User: The target is a DUF427 domain-containing protein from Aurantimonadaceae: MSLPSDLTFKTEAQSEPVIIRRHDAVIAATKAAVLVHAGEVPVYYVPRADVYEEHLVETEAGPAPIGTGRARFWSVTASGGGVEKAVWMLEDPTGDLESLTGHFGFDPDPFNITVG

The starting nanobody, numbered sequentially along its chain, is: QVQLVESGGGPVEAGGSLRLSCAASGRISDNLKMAWFRQAPGKEREFLSVLFPNSGYTSIADSVKGRFTMSRDPAKITVYLQMNGLKPEDTAVYYCAATRAPPLFGYYSESAWDDWGQGTQVTVSS

This is the structural model for those sequences.
Amino acid sequence: MSLPSDLTFKTEAQSEPVIIRRHDAVIAATKAAVLVHAGEVPVYYVPRADVYEEHLVETEAGPAPIGTGRARFWSVTASGGGVEKAVWMLEDPTGDLESLTGHFGFDPDPFNITVG
Amino acid sequence: QVQLVESGGGPVEAGGSLRLSCAASGRISDNLKMAWFRQAPGKEREFLSVLFPNSGYTSIADSVKGRFTMSRDPAKITVYLQMNGLKPEDTAVYYCAATRAPPLFGYYSESAWDDWGQGTQVTVSS
């Protein structure tokens, strides 16, 4: 297993509008998304202020999906059936991930994400 | 919680093939990710493969790339590990694991996985 000693993170600001949906529900809408590249699938991060938190329920914390620390997790309760632990916030991100402070990260698998 | 039951293990001659199955039941969510691990005698659990259910994304460990393939049934509640060209070094207990957290590059760590099966023994004779 070649990770994590070869792991690097690259962040990229996304100035185009980004909308993140779970089925019919808009979970986030932002012009200030940050795209994180660390594997084969890029991950969107959105400032907390641009997330509709009424669709989120906080659940148990755990190991961060990125980096070596921990994260707080939320499940999405919006229409069409929920997804569990699909949204997170890194606890005390460091190094290349410091810009993600105060941002929600989104599991790329269960969401419909549109750019532009 | 998710209950996981592996099957399909057993003895096999070197060069042979086996197909392992893992059936999931209990609290199944649309974003349940599933993985295969194995543990050879005296060794740590070794990541083999992961599958993301909505996109169909899979990743396979370099040590078995080209020989092992992970797949799922259309209902997304059973995953398979097709193992070809088996070697005595593949002798291990094979485990299925599941989690809802997005283990983007942490999925190779057993601590990233919430639920585990009891394992199925694969024994490869020379």

How does it sit?

Advisor: Every structure and binding effect here is inferred by computation, not observed. The binder's CDR1 meets target R22, V83, E84 and D107, while CDR2 gathers around target D109. CDR3 lies across a largely hydrophobic surface that includes target F9, V43, P65, W88 and P108.

User: The first step is A101S/P103I/L104F/Y108W, in CDR3. A101 grazes target K85, P103 has no steady partner, L104 rests on target V43 and P108, and Y108 on target L3 and P4. What happens?

Advisor: The design comes out ahead in the prediction and becomes the baseline. S101 hydrogen-bonds to target K85, and F104 additionally reaches target P65, I66 and W88. W108 touches target M1, while I103 stays free. The added bond and wider hydrophobic contact may help, but no single edit can take the credit.

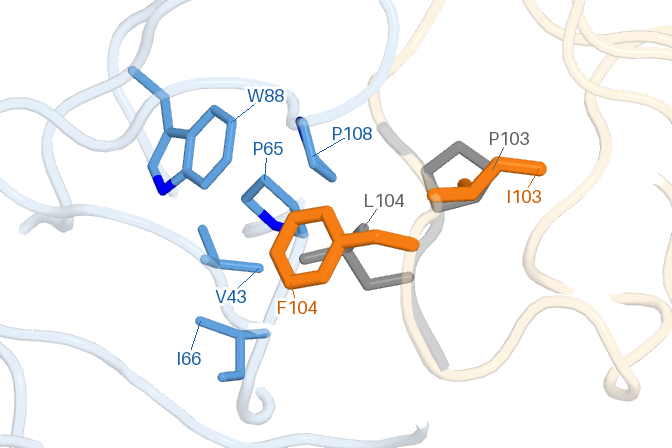
L104F and P103I near target V43, P65, I66, W88 and P108, with old side chains gray, new ones orange and target residues blue. Dashes in these pictures mark polar contacts in a single prediction; only those that persist from model to model count as bonds in the text.

User: Next is D30P/S101T/F104N/G106D. In CDR1, D30 now touches target V83 and bonds to the backbone of target E84. S101 and F104 hold their new contacts, and G106 brushes target L3.

Advisor: This is a much poorer predicted binder. The pose shifts, P30 and D106 lack steady partners, T101 loses the K85 bond, and N104 keeps only target V43 and P108. Lost bonds and a polar amide on a hydrophobic patch could both contribute.

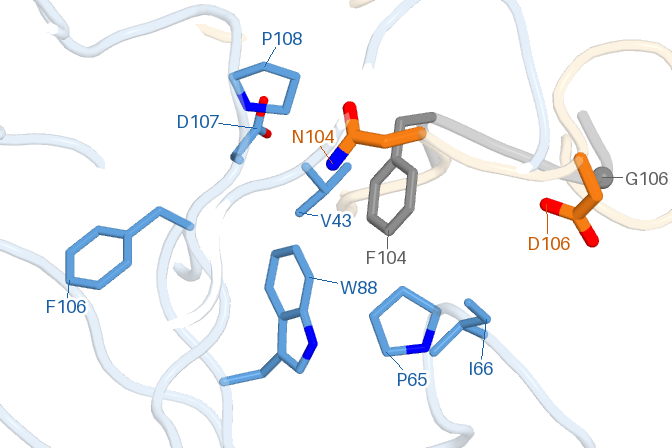
F104N and G106D with target V43, P65, I66, W88 and P108.

User: What about D30A alone, replacing the aspartate beside target V83 and E84?

Advisor: Predicted affinity is lower. A30 only skims target R22 and G82. The backbone hydrogen bond seems worth having, even though it puts D30 near E84's like charge.

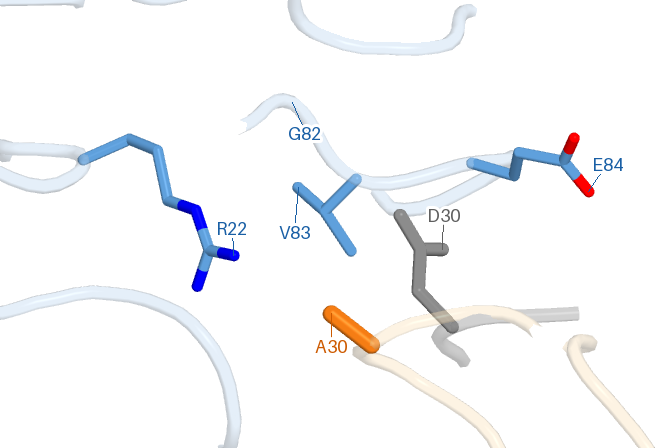
D30A beside target R22, G82, V83 and E84.

User: And I28T/F104P? I28, in CDR1, has no steady contact, and F104 covers the patch around target V43 and W88.

Advisor: The predicted effect is positive, so both edits join the baseline. T28 lightly touches target E84, and P104 keeps the patch except for I66. Proline may stiffen the loop in a useful shape, though its effect cannot be separated from T28's.

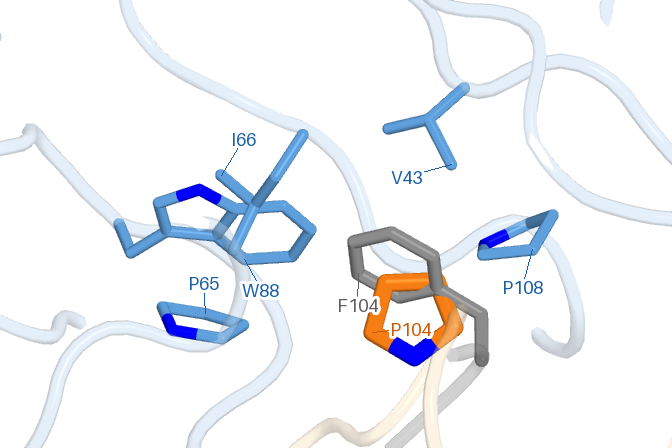
F104P against target V43, P65, I66, W88 and P108.

User: In CDR2, N54 hydrogen-bonds to target D109 through side chain and backbone, and touches target P110. What does N54K do?

Advisor: The design is predicted to bind far more weakly. K54 keeps the backbone bond but loses the side-chain one, and it sits near target R22. Repulsion between those positive charges probably adds to the cost.

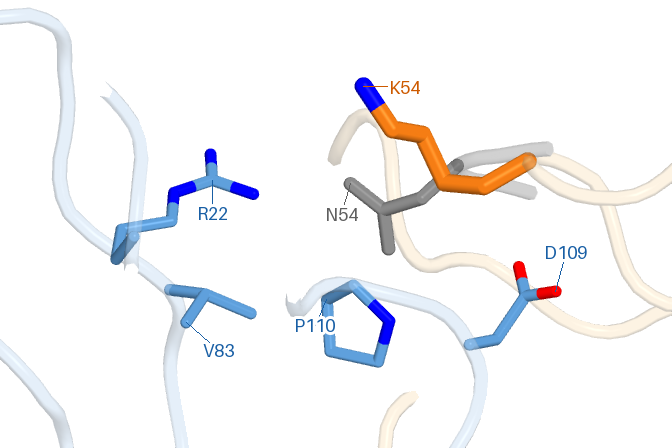
N54K among target R22, V83, D109 and P110.

User: How does D30Y fare, given D30's contact with target V83 and its bond to the E84 backbone?

Advisor: It comes out far behind in the prediction. Y30 merely grazes target R22 and G82, and a new salt bridge from binder R27 to target E84 does not compensate. The bulky ring apparently cannot replace the short polar side chain.

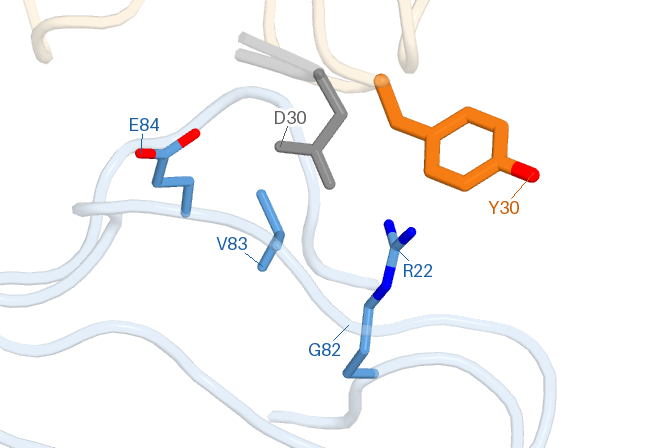
D30Y near target R22, G82, V83 and E84.

User: P53, in CDR2, only brushes target D109. What about P53Q?

Advisor: Predicted affinity is much lower. Q53 is just as peripheral, but neighboring N54 now bonds to D109's backbone instead of its side chain. Proline may help by holding the loop in shape.

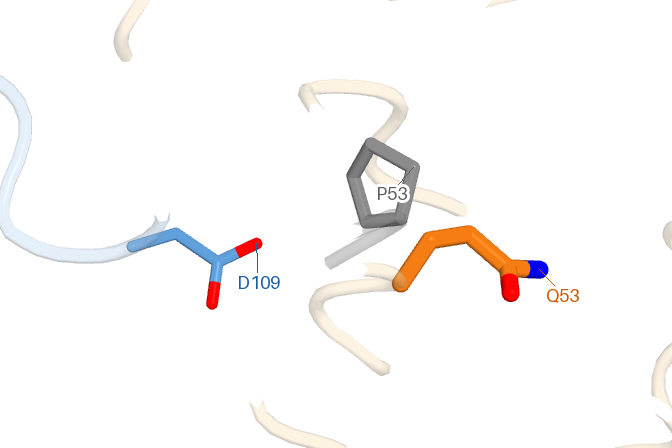
P53Q beside target D109.

User: Does D30A act differently on this baseline, where D30 lies against both target V83 and E84?

Advisor: It is again a poorer predicted binder. A30 has only a faint contact with target R22, which again points to the lost hold on V83 and E84.

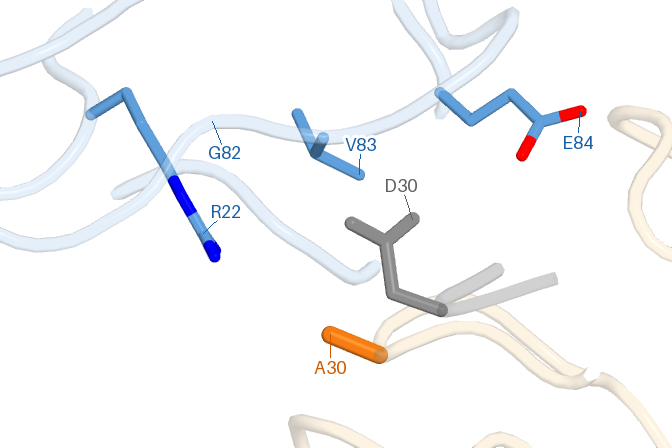
D30A with target R22, G82, V83 and E84.

User: S29, in CDR1, hydrogen-bonds to target E84. What follows from S29R?

Advisor: The predicted effect is strongly negative. R29 finds no steady partner, despite a charge that complements E84. Serine's short reach likely suits the spacing better.

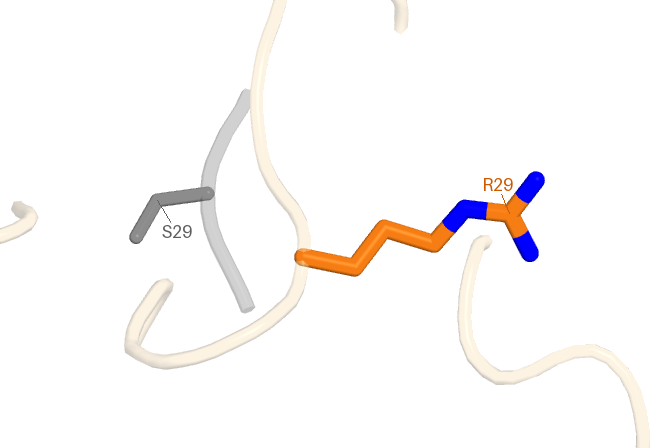
S29R, with the old binder laid onto the new pose and no target residue close enough to draw.

User: F52, in CDR2, leans on target D109. How about F52W?

Advisor: This design is predicted to bind more tightly and becomes the baseline. W52 leans on the same residue, while binder Y57 loses a hydrogen bond to target E40. The larger ring may cover D109 better, but the contacts alone do not explain the gain.

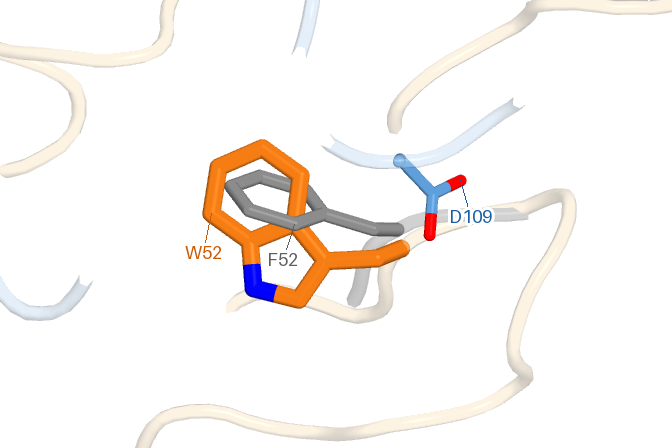
F52W against target D109.

User: With W52 next door, what does P53Q do to that light contact with target D109?

Advisor: The design falls far behind in the prediction. Q53's backbone bonds to D109, but the pose shifts, and binder S29 and D30 lose hydrogen bonds to target E84. This again suggests a structural role for proline.

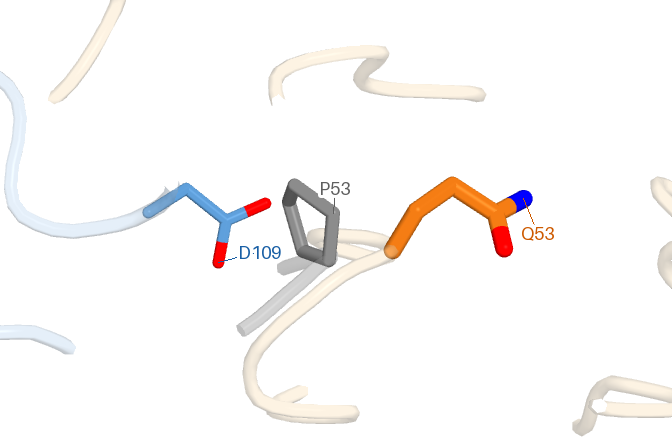
P53Q near target D109, with the old binder laid onto the new pose.

User: N54 now hydrogen-bonds to target R22 as well as D109. What does N54K give here?

Advisor: It gives a much poorer predicted binder. K54 loses those side-chain bonds and brings its charge close to R22. The pose shifts, and binder S29 and D30 lose bonds to target E84. A neutral amide seems better suited to a spot between opposite charges.

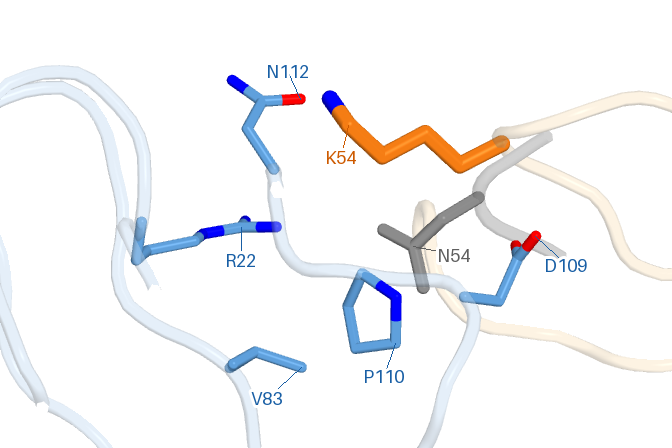
N54K with target R22, V83, D109 and P110.

User: D30 now also bonds to target E84 through its own backbone. How does D30A do here?

Advisor: Predicted affinity is lower. A30 has no steady contact, and although binder R100 gains a salt bridge to E84, that apparently cannot make up for D30's bonds.

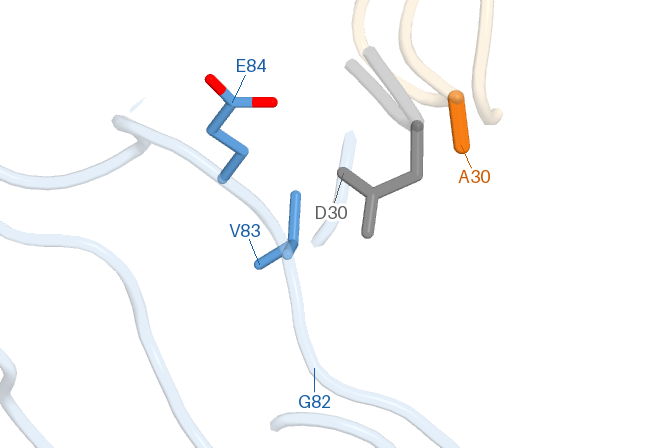
D30A beside target G82, V83 and E84.

User: Consider N54V/S55G/F105L/Y107L. N54 and S55 bond to target D109, F105 nestles among target F9, V36, A38, G39, V43 and I66, and Y107 skims target E40.

Advisor: The predicted effect is strongly negative. The binder's placement is too uncertain to describe new contacts. Removing CDR2's hydrogen-bonding side chains while shrinking F105 plausibly weakens separate anchors at once, but the blame cannot be divided.

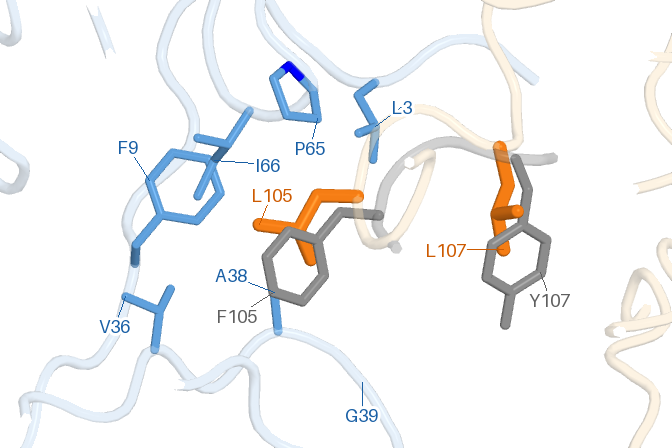
F105L and Y107L, with target L3, F9, V36, A38, G39, P65 and I66.

User: And D30A/P104F? D30 holds target V83 and E84, while P104 rests on target V43, P65, W88 and P108.

Advisor: The design is predicted to bind far more weakly. A30 has no steady partner. F104 regains target I66, but binder S29, N31 and F105 lose contacts with target E84, D107 and V36, respectively. The drop exceeds that for D30A alone, suggesting that proline suits position 104 better in this setting.

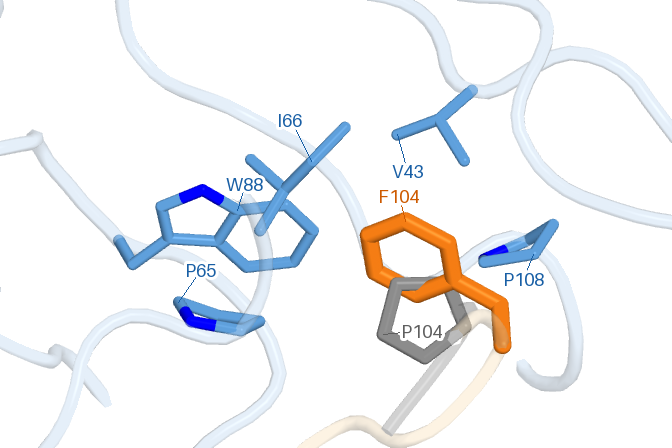
P104F against target V43, P65, I66, W88 and P108.

User: Which design is best overall, and what does this target want?

Advisor: The best carries I28T/F52W/A101S/P103I/L104P/Y108W and is a far better predicted binder than the start, with a confidently modelled interface: QVQLVESGGGPVEAGGSLRLSCAASGRTSDNLKMAWFRQAPGKEREFLSVLWPNSGYTSIADSVKGRFTMSRDPAKITVYLQMNGLKPEDTAVYYCAATRSPIPFGYWSESAWDDWGQGTQVTVSS

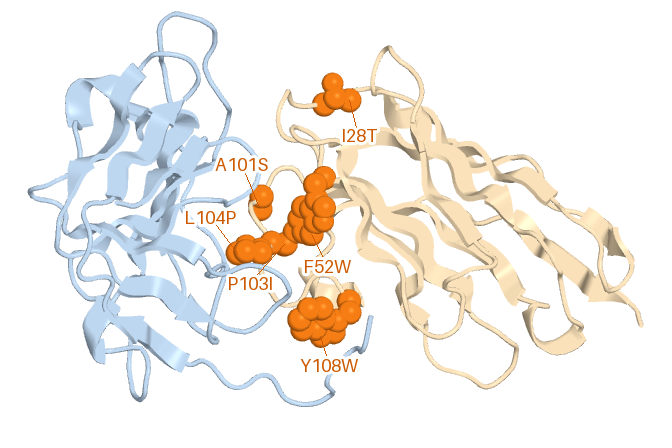
The final complex, with the target pale blue, the binder pale orange and side chains that differ from the start as orange spheres.

The predictions favor short polar side chains in CDR1, with S29, D30 and N31 bonding to target E84, alongside K33's salt bridge to target D107. Around target D109 they favor a large aromatic W52, a rigid P53, and the neutral hydrogen-bonding N54 and S55.

In CDR3, the favored design has S101 bonding to target K85, with P102, P104 and F105 covering the hydrophobic surface and W108 resting on target L3, P4 and L7. Support here is less direct, since these positions are never edited alone.

The predictions argue against arginine at binder position 29, alanine or tyrosine at 30, glutamine at 53 and lysine at 54. Side-chain reach and loop shape appear to matter more than simply offering an acidic target residue a positive charge.